# Reading a nanobody loop against SirH, one substitution at a time

The target is SirH, a periplasmic thioredoxin of the cytochrome c maturation system from Shewanella; the sequence shown may be one domain of it.

Target sequence, SirH: MKSYTAKLTLLCTSLLLSCTVQAHSLQNKLYDTGETIPKPRVMTGFIEMQYARGIPEVPFMDEAGQAQTLKQHQGKLTLVNLWATWCVPCLREIPELQKLKQQFADKNIAIVPISIDEEVKDVRPFLNQHGFNNYSTWLDPNKNIEQIIPANVVPATYVFDAKGNLVGFVRGYLDWTDKEVTPYLEKLIAKYAQ

Starting binder, a 125-residue nanobody (VHH): QVQLVESGGGSVQAGGSLRLSCVASGDTSSIISMGWFRQAPGKEREGVAALRVDSGSTYYADSVKGRFTVSLDNAKNTVYLQMNSLKPEDTALYYCAAVASLRTSPGGEYMMLYWGQGTQVTVSA

The two are predicted to dock like this:
């Protein structure tokens, strides 16, 4: 039972990389990231990639309807957080990500939530209804995120270096307020966003 | 993995009825919600109706409330959309969707969204 589950999990991960990320990222392998940073237990699900991967530049939409790209965060470690209004564990991350953003306000890091909701008009009313009036998010009405990374798993956080190359990710809920997250993120900033 | 296969689409005159079916296969025990979206020509895909597996709670778009009914047969892993009093504006490609709830070993809960291939519904005036 455990061995069959492990084989199925490995196959699903491999298929997701082949169908979406591999179609784009294999063409853009850039540099060897070297030795991984030792992970605290809370970061066990985080994968630091062996090779940084270039990504295509695609537009997203801010809540004012203006086109936005990840290029505006060049120079910083960028955490792209994929979420959806129908995703219960995503909602648990919202207050934790707000706290993390405040803790890192003076650091070389950007946290960029992007909703994958089909009906983008419902996102802001949903956030306000749940008491998240001060939580900002990008929107993706044209589904452009799928050109960069898999978008069928939420929550998911993808980490980009200072030049906008993909260097790591975690799929699933993560307690961003865990005391060991801050020093780990500081090491990621030092390694990938000088 | 979950696979979704829709059936039951077709052409009807306004005021008519259709019943769509969507059969789920694969790791169906992880499914927590199933529902229907639709996409009319030149329009964005929109939610139509959804059902939570654990509670049976249902959700409907305002445009279909009172005319459409979503239901689930757990034994057959099948969600249905009963569409009554059909209007020409209901013409669309109808997609089944399912949300699965999963977790990693360290307690990382996540959700996956699965789509069917769609079934066409055409309502003539």
């Amino acid at each position: 039972m455990k061995s069959y589950t492990a084989k199925l999990t490995l196959l699903c991960t491999s298929l997701l990389l082949s169908c979406t990320v591999q179609a784009h990222s294999l063409q853009n392998k850039l540099y060897d990231t070297g030795e991984t940073i030792p992970k605290p237990r809370v970061m066990t699900g985080f994968i630091e990639m062996q090779y940084a991967r270039g990504i295509p530049e695609v537009p997203f939409m801010d809540e004012a309807g203006q086109a936005q790209t990840l290029k505006q965060h060049q120079g910083k470690l960028t955490l792209v957080n994929l979420w959806a209004t129908w995703c219960v564990p995503c909602l648990r991350e919202i207050p934790e990500l707000q706290k993390l953003k405040q803790q890192f306000a003076d650091k070389n890091i950007a946290i960029v939530p992007i909703s994958i909701d089909e009906e983008v008009k419902d996102v802001r009313p949903f956030l306000n209804q749940h008491g998240f009036n001060n939580y900002s998010t990008w929107l993706d009405p044209n589904k452009n995120i799928e050109q960069i990374i898999p978008a069928n798993v939420v929550p998911a956080t993808y980490v980009f270096d200072a030049k906008g190359n993909l260097v790591g990710f975690v799929r699933g809920y993560l307690d961003w307020t865990d005391k060991e997250v801050t020093p780990y993120l500081e090491k990621l900033i030092a390694k990938y966003a000088q | 993995q979950v696979q979704l296969v829709e059936s039951g689409g077709g052409s009807v005159q306004a005021g008519g009825s259709l019943r769509l079916s969507c059969v789920a296969s694969g790791d169906t025990s992880s499914i927590i919600s199933m529902g229907w979206f639709r996409q009319a020509p030149g329009k964005e895909r929109e939610g139509v109706a959804a059902l939570r597996v654990d509670s049976g709670s249902t959700y409907y778009a305002d445009s279909v409330k009172g005319r459409f009914t979503v239901s689930l047969d757990n034994a057959k892993n099948t969600v249905y959309l009963q569409m009554n009093s059909l209007k020409p504006e209901d013409t669309a490609l109808y997609y089944c969707a399912a949300v699965a709830s999963l977790r990693t070993s360290p307690g990382g809960e996540y959700m996956m969204l699965y789509w069917g291939q769609g079934t066409q519904v055409t309502v003539s005036a």

Residues are numbered sequentially along each chain as shown, not by an antibody scheme. Every structure and binding effect described here is computed, not measured, and would need experiments to confirm it.

The site on SirH combines a greasy surface with a few charges. The target's Trp86, Cys87, Val88 and Pro89 form one stretch of it, within the Cys-X-X-Cys region typical of thioredoxins. Arg92 lies just beyond, and Asn152, Val153 and Val154 line a neighbouring loop. Arg171, Gly172 and Tyr173 border one part of the site, while Glu118 and Glu119 add negative charge at another.

The binder meets this surface mostly with CDR3, its third hypervariable loop. In the starting model, the binder's Met111 reaches into the Trp86–Pro89 stretch, and its Glu109 forms a salt bridge with the target's Arg92. Backbone hydrogen bonds from binder residues 109, 111 and 113 run to the target's Tyr173, Val154 and Asn152. From the binder's framework, Phe37 and Trp115 rest against Glu118, while Glu46 sits uncomfortably close to Glu119, a like charge.

Each variant below is compared with the best design so far, which changes only when a variant is predicted to beat it.

## 1. V99I

Val99 lies early in the binder's CDR3, where its small branched side chain rests against the target's Trp86. The substitution to isoleucine keeps the branched, greasy character and adds one carbon.

The V99I variant's predicted affinity for the target increases, so it becomes the best design so far. Ile99 still sits against Trp86 and makes no new kind of contact. A likely reason is that the slightly larger side chain covers a little more of the greasy tryptophan.

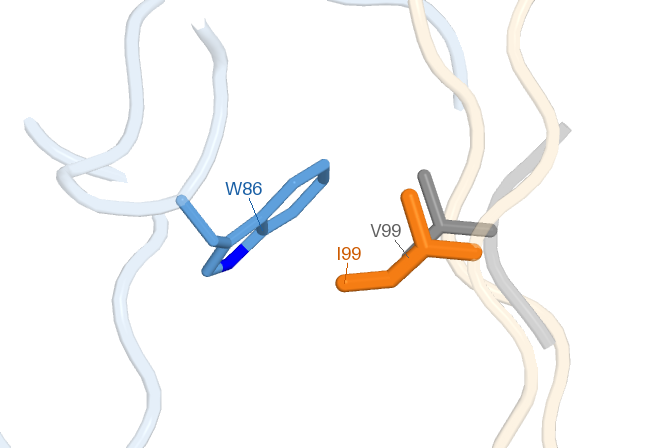
Close-up of V99I beside the target's Trp86, with the old side chain in gray, the new one in orange and the target residue in blue. The close-ups each come from a single predicted structure, whose polar contacts are dashed; the text counts only contacts that most of the models share.

## 2. M112Y

Met112 sits near the end of CDR3, with its flexible side chain against the target's Asn152 and Val153. Tyrosine brings a rigid aromatic ring and a hydroxyl group.

Predicted affinity after M112Y stands far below that of the best design so far, and Met112 stays. The new Tyr112 touches the same two residues and even gains a hydrogen bond to Asn152, but the binder shifts in its modelled pose. Perhaps the bulky ring can be housed here only by disturbing the rest of the interface, a price that one hydrogen bond does not repay.

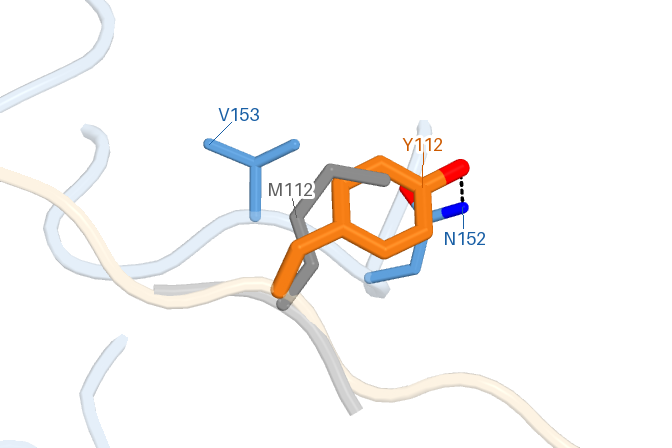
Close-up of M112Y with the target's Asn152 and Val153.

## 3. M112K

The same position now changes to lysine. Met112 lies against Asn152 and Val153 as before; lysine is similarly long and flexible, but ends in a positive charge.

If this binder is edited by M112K, it is expected to bind the target more strongly, and the variant becomes the best design so far. Lys112 rests against the same two target residues, with no new hydrogen bond or salt bridge. The listed contacts therefore do not explain the gain, though they do show that a long, flexible side chain fits here without upsetting the pose.

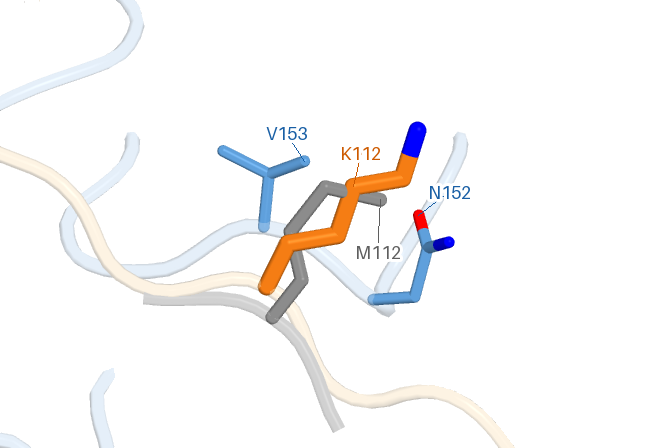
Close-up of M112K with the target's Asn152 and Val153.

## 4. G108P

Gly108 is in the middle of CDR3 and, having no side chain, only grazes the target's Gly172 and Tyr173. Proline adds a compact greasy ring, but also stiffens the backbone.

The G108P variant's predicted affinity for the target decreases, so Gly108 is kept. Pro108 actually makes fuller contact with Gly172 and Tyr173. The likely cost is lost flexibility: glycine lets a loop adopt shapes that proline restricts.

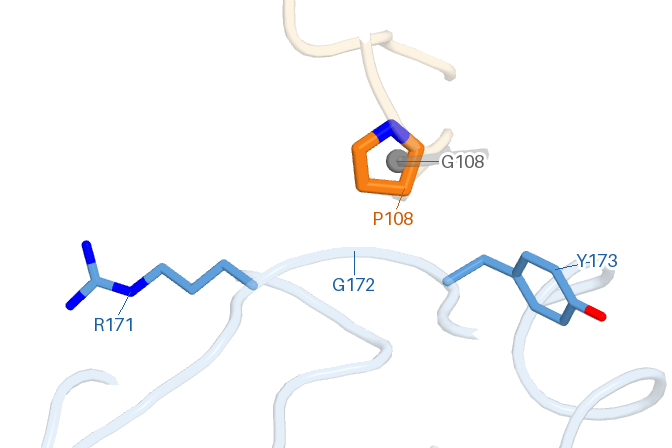
Close-up of G108P with the target's Arg171, Gly172 and Tyr173.

## 5. Y110F

Tyr110, also in CDR3, lays its ring against the target's Val153. Phenylalanine keeps the ring and removes only the hydroxyl.

Predicted affinity after Y110F stands about level with that of the best design so far, which remains unchanged. Phe110 still contacts Val153, although the pose shifts and the binder's Arg45, in the framework, loses its contact with the target's Glu118. The hydroxyl appears to contribute little, which fits the absence of any hydrogen bond from it in the earlier model.

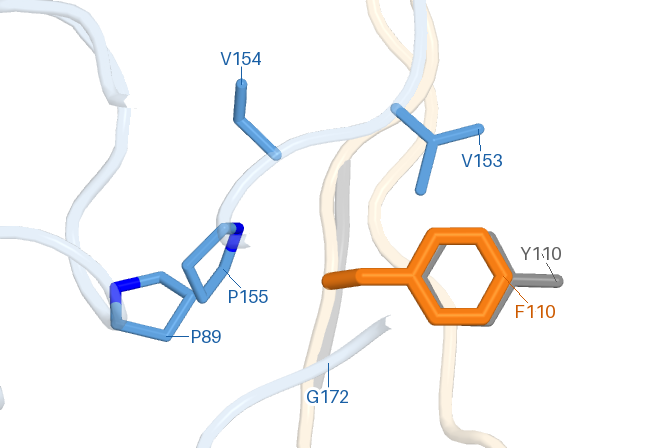
Close-up of Y110F, with the old binder laid onto the new pose, and the target's Pro89, Val153, Val154, Pro155 and Gly172.

## 6. M111K

Met111 has the richest set of contacts in CDR3. Its side chain lies among the target's Trp86, Cys87, Val88 and Pro89, and its backbone hydrogen-bonds with that of Val154. Lysine has similar length but carries a positive charge.

If this binder is edited by M111K, it is predicted to bind the target far less strongly, so Met111 stays. The model places the binder differently, and Lys111 keeps no lasting contact with SirH. A charged group is costly to bury against a greasy surface, which probably explains the loss.

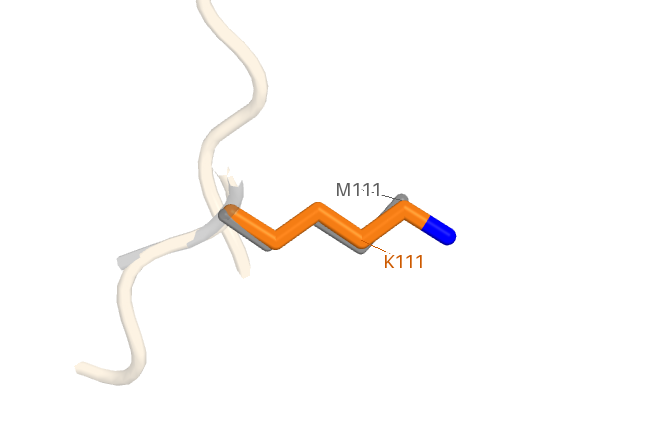
Close-up of M111K, with the old binder laid onto the new pose and no target residue close enough to be drawn.

## 7. L113F

Leu113, near the end of CDR3, rests against the target's Trp86 and shares a backbone hydrogen bond with Asn152. Phenylalanine is also greasy, but larger and flat.

The L113F variant's predicted affinity for the target decreases, and Leu113 is retained. Phe113 preserves both the Trp86 contact and the backbone hydrogen bond, so the contacts do not account for the drop. The extra bulk may fit less comfortably in this version of the loop.

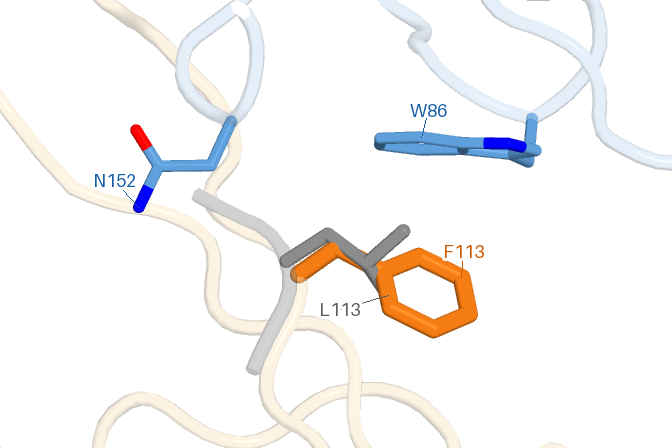
Close-up of L113F with the target's Trp86 and Asn152.

## 8. I99W

Position 99 returns, this time starting from the isoleucine that rests against the target's Trp86. Tryptophan is much larger and could offer a broad aromatic surface.

Predicted affinity after I99W stands far below that of the best design so far, which keeps Ile99. Trp99 touches more of the target, reaching Trp86, Ile116, Asn152 and Val154, and the binder's Leu113 gains contact with Asn152. But the pose shifts: the binder's Met111 loses Val88, Lys112 loses Asn152 and Arg45 loses Glu118. The large side chain probably wins its own contacts by displacing its neighbours.

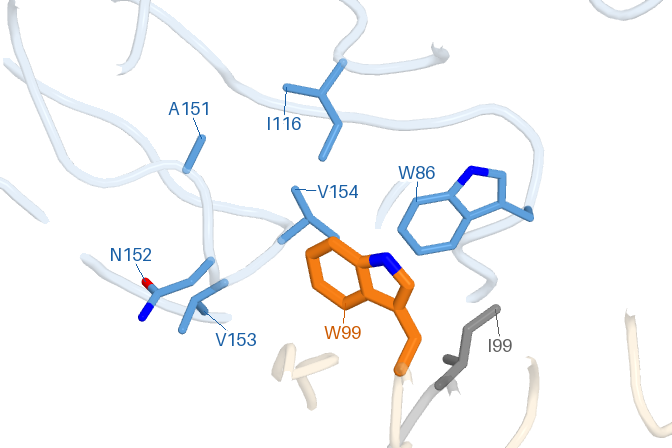
Close-up of I99W with the target's Trp86, Ile116, Ala151, Asn152, Val153 and Val154.

## 9. L113V

Leu113 still touches the target's Trp86 and pairs through its backbone with Asn152. Valine trims the side chain while keeping it greasy.

If this binder is edited by L113V, it is predicted to bind the target about as strongly, so the best design so far does not change. Val113 contacts both Trp86 and Asn152 and keeps the backbone hydrogen bond, while the binder's Arg45 loses its contact with Glu118. A smaller greasy residue seems sufficient at this spot.

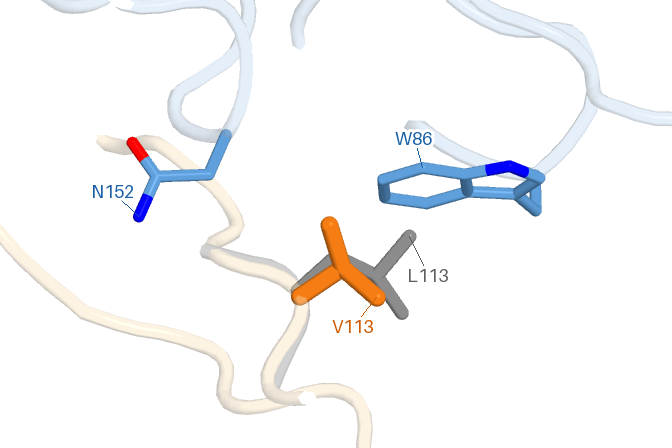
Close-up of L113V with the target's Trp86 and Asn152.

## 10. E109R

Glu109 in CDR3 rests against the target's Pro89, forms a salt bridge with Arg92 and shares a backbone hydrogen bond with Tyr173. Arginine reverses the side chain's charge.

The E109R variant's predicted affinity for the target falls sharply, and Glu109 remains. The model no longer settles on a trustworthy placement, so no new contacts can be read from it. The likely reason is simple: a positive side chain would face the positive Arg92, turning attraction into repulsion.

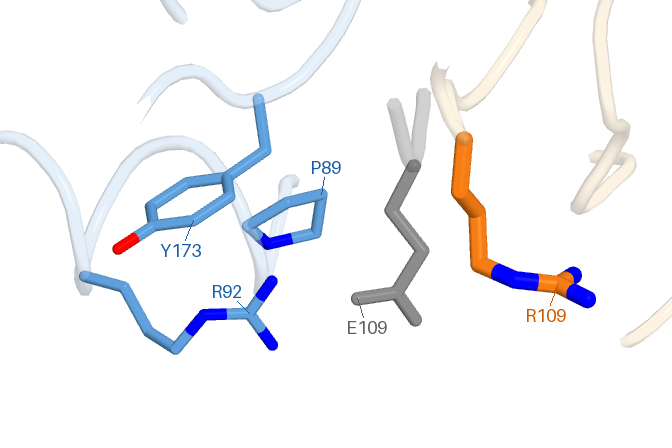
Close-up of E109R, with the variant laid onto the earlier design's pose, and the target's Pro89, Arg92 and Tyr173.

## 11. Y110A

Tyr110 still has its ring against the target's Val153. Alanine removes that ring almost entirely, leaving a single methyl group.

Predicted affinity after Y110A stands above that of the best design so far, and the variant takes its place. Ala110 makes only slight contact with Pro89, Val153, Val154, Pro155 and Gly172, and the binder's Arg45 loses its contact with Glu118. Contacts alone would not suggest a gain. One possibility is that the ring was a cramped fit, which would also suit the earlier finding that removing only its hydroxyl changed little.

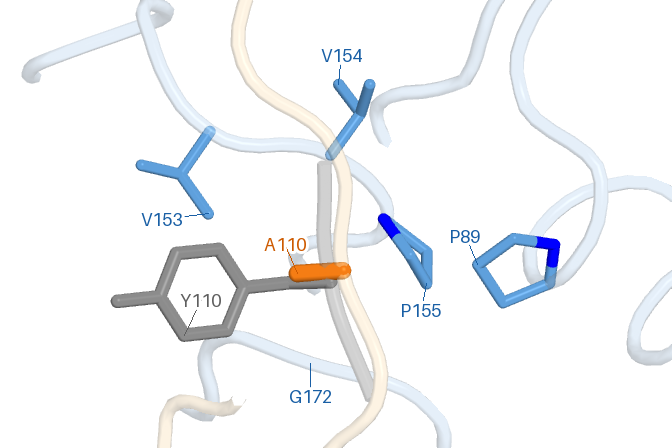
Close-up of Y110A with the target's Pro89, Val153, Val154, Pro155 and Gly172.

## 12. M111E

Met111 retains its place among the target's Trp86, Cys87, Val88 and Pro89, with its backbone hydrogen-bonded to Val154. Glutamate is shorter and negatively charged.

If this binder is edited by M111E, it is expected to bind the target far less strongly, so Met111 stays. No reliable placement emerges from the model. Since lysine also did badly here, the problem is probably charge itself, of either sign, on a greasy surface.

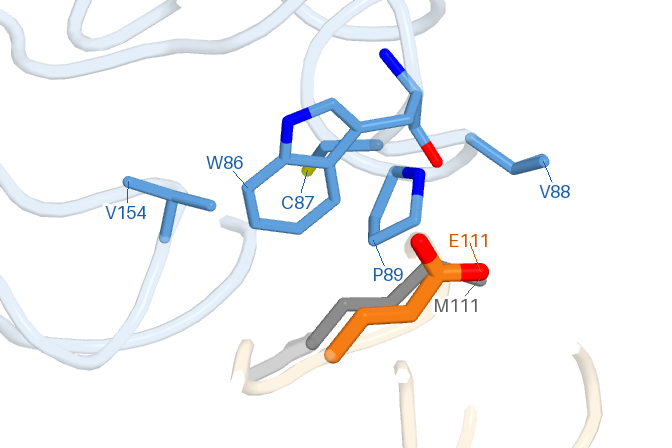
Close-up of M111E, with the variant laid onto the earlier design's pose, and the target's Trp86, Cys87, Val88, Pro89 and Val154.

## 13. K112S

Lys112, gained earlier, lies along the target's Asn152 and Val153. Serine is short, polar and uncharged.

The K112S variant's predicted affinity for the target is roughly maintained, and the best design so far keeps Lys112. Ser112 exchanges the lysine's broader contact for a side-chain hydrogen bond to the backbone of Asn152. That bond may offset the lost contact, and the result suggests that a positive charge is not essential here.

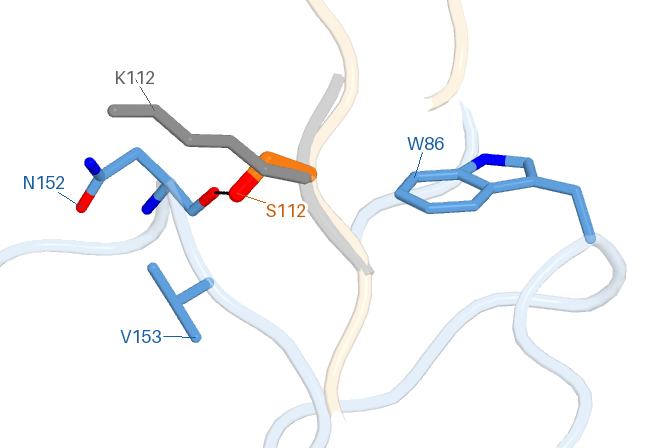
Close-up of K112S with the target's Trp86, Asn152 and Val153.

## 14. E109D

Glu109 holds its salt bridge with the target's Arg92, its contact with Pro89 and its backbone hydrogen bond with Tyr173. Aspartate has the same charge on a side chain one carbon shorter.

Predicted affinity after E109D stands about level with that of the best design so far, which is left as it was. Asp109 reproduces all three interactions. The negative charge seems to matter more than the exact length of the side chain carrying it.

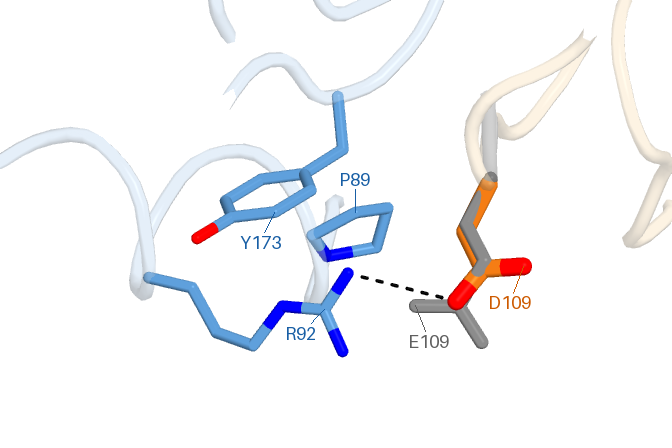
Close-up of E109D with the target's Pro89, Arg92 and Tyr173.

## 15. L113F

This substitution appeared before, but the loop around it now has alanine at position 110 instead of tyrosine. Leu113 rests against the target's Trp86.

If this binder is edited by L113F, it is predicted to bind the target about as strongly, so Leu113 is kept. Phe113 touches Trp86 and shares a backbone hydrogen bond with Asn152, while the binder's Arg45 forms a salt bridge with Glu118. The earlier penalty has gone, perhaps because the smaller Ala110 leaves the loop more room to adapt.

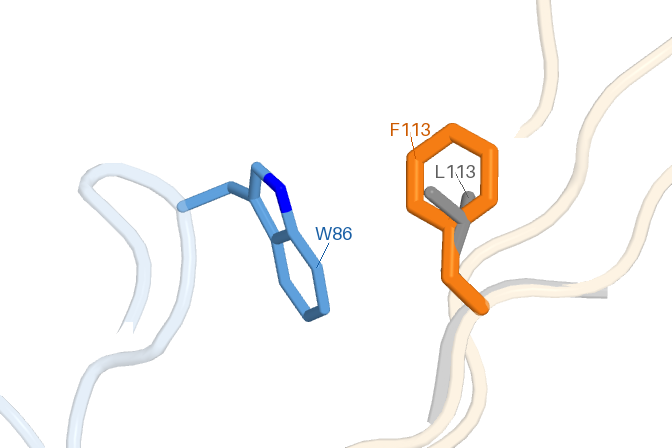
Close-up of L113F, in the design with Ala110, beside the target's Trp86.

## 16. G108N

Gly108 still only skims the target's Gly172 and Tyr173. Asparagine adds a modest polar side chain without proline's backbone restriction.

The G108N variant's predicted affinity for the target is about maintained, so the best design so far keeps its glycine. Asn108 settles against Gly172 but gains no hydrogen bond to SirH. The added contact seems to bring little, while the loop apparently tolerates a side chain that leaves its backbone freer than proline does.

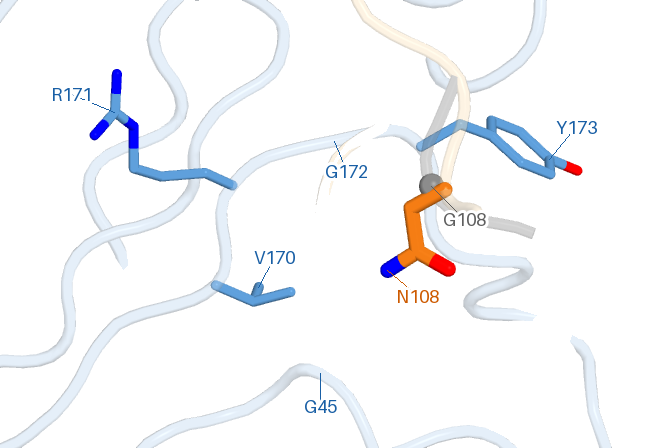
Close-up of G108N with the target's Gly45, Val170, Arg171, Gly172 and Tyr173.

## The final design

The overall best design carries three substitutions: V99I, M112K and Y110A. Its predicted affinity is far above that of the starting binder, and its modelled pose is confident.

Final binder sequence: QVQLVESGGGSVQAGGSLRLSCVASGDTSSIISMGWFRQAPGKEREGVAALRVDSGSTYYADSVKGRFTVSLDNAKNTVYLQMNSLKPEDTALYYCAAIASLRTSPGGEAMKLYWGQGTQVTVSA

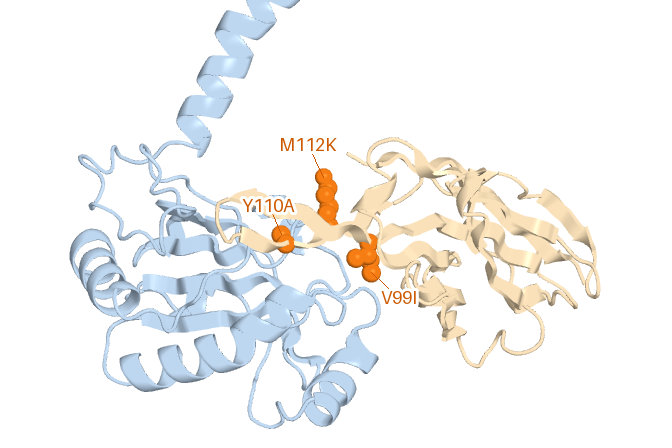
The whole final complex, with the target in pale blue, the binder in pale orange and the side chains that differ from the start shown as orange spheres.

## What this target wants from a binder

The predictions favor a greasy centre with one well-placed negative charge. At binder position 111, an uncharged, greasy side chain such as methionine suits the target's Trp86–Pro89 stretch; both charged replacements were predicted to do great harm. Position 109 calls for a negative charge facing the target's Arg92. Glutamate and aspartate serve about equally, while arginine is strongly disfavored.

Position 99 favors a medium-sized branched side chain against Trp86, with isoleucine ahead of valine and tryptophan far too disruptive. Position 113 accepts leucine or valine there, while phenylalanine's prospects depend on the surrounding loop.

At position 112, lysine is favored over methionine, and serine does about as well as lysine; tyrosine is best avoided. Position 110 prefers small alanine to an aromatic ring, though the contacts do not show why. Position 108 tolerates glycine or asparagine, but proline is disfavored.

The broader lesson is that more contact is not always better. Tyr112, Pro108 and Trp99 each added interactions, yet all were predicted to weaken binding. Against this site, the models favor side chains that match the local chemistry and leave the rest of the loop in place.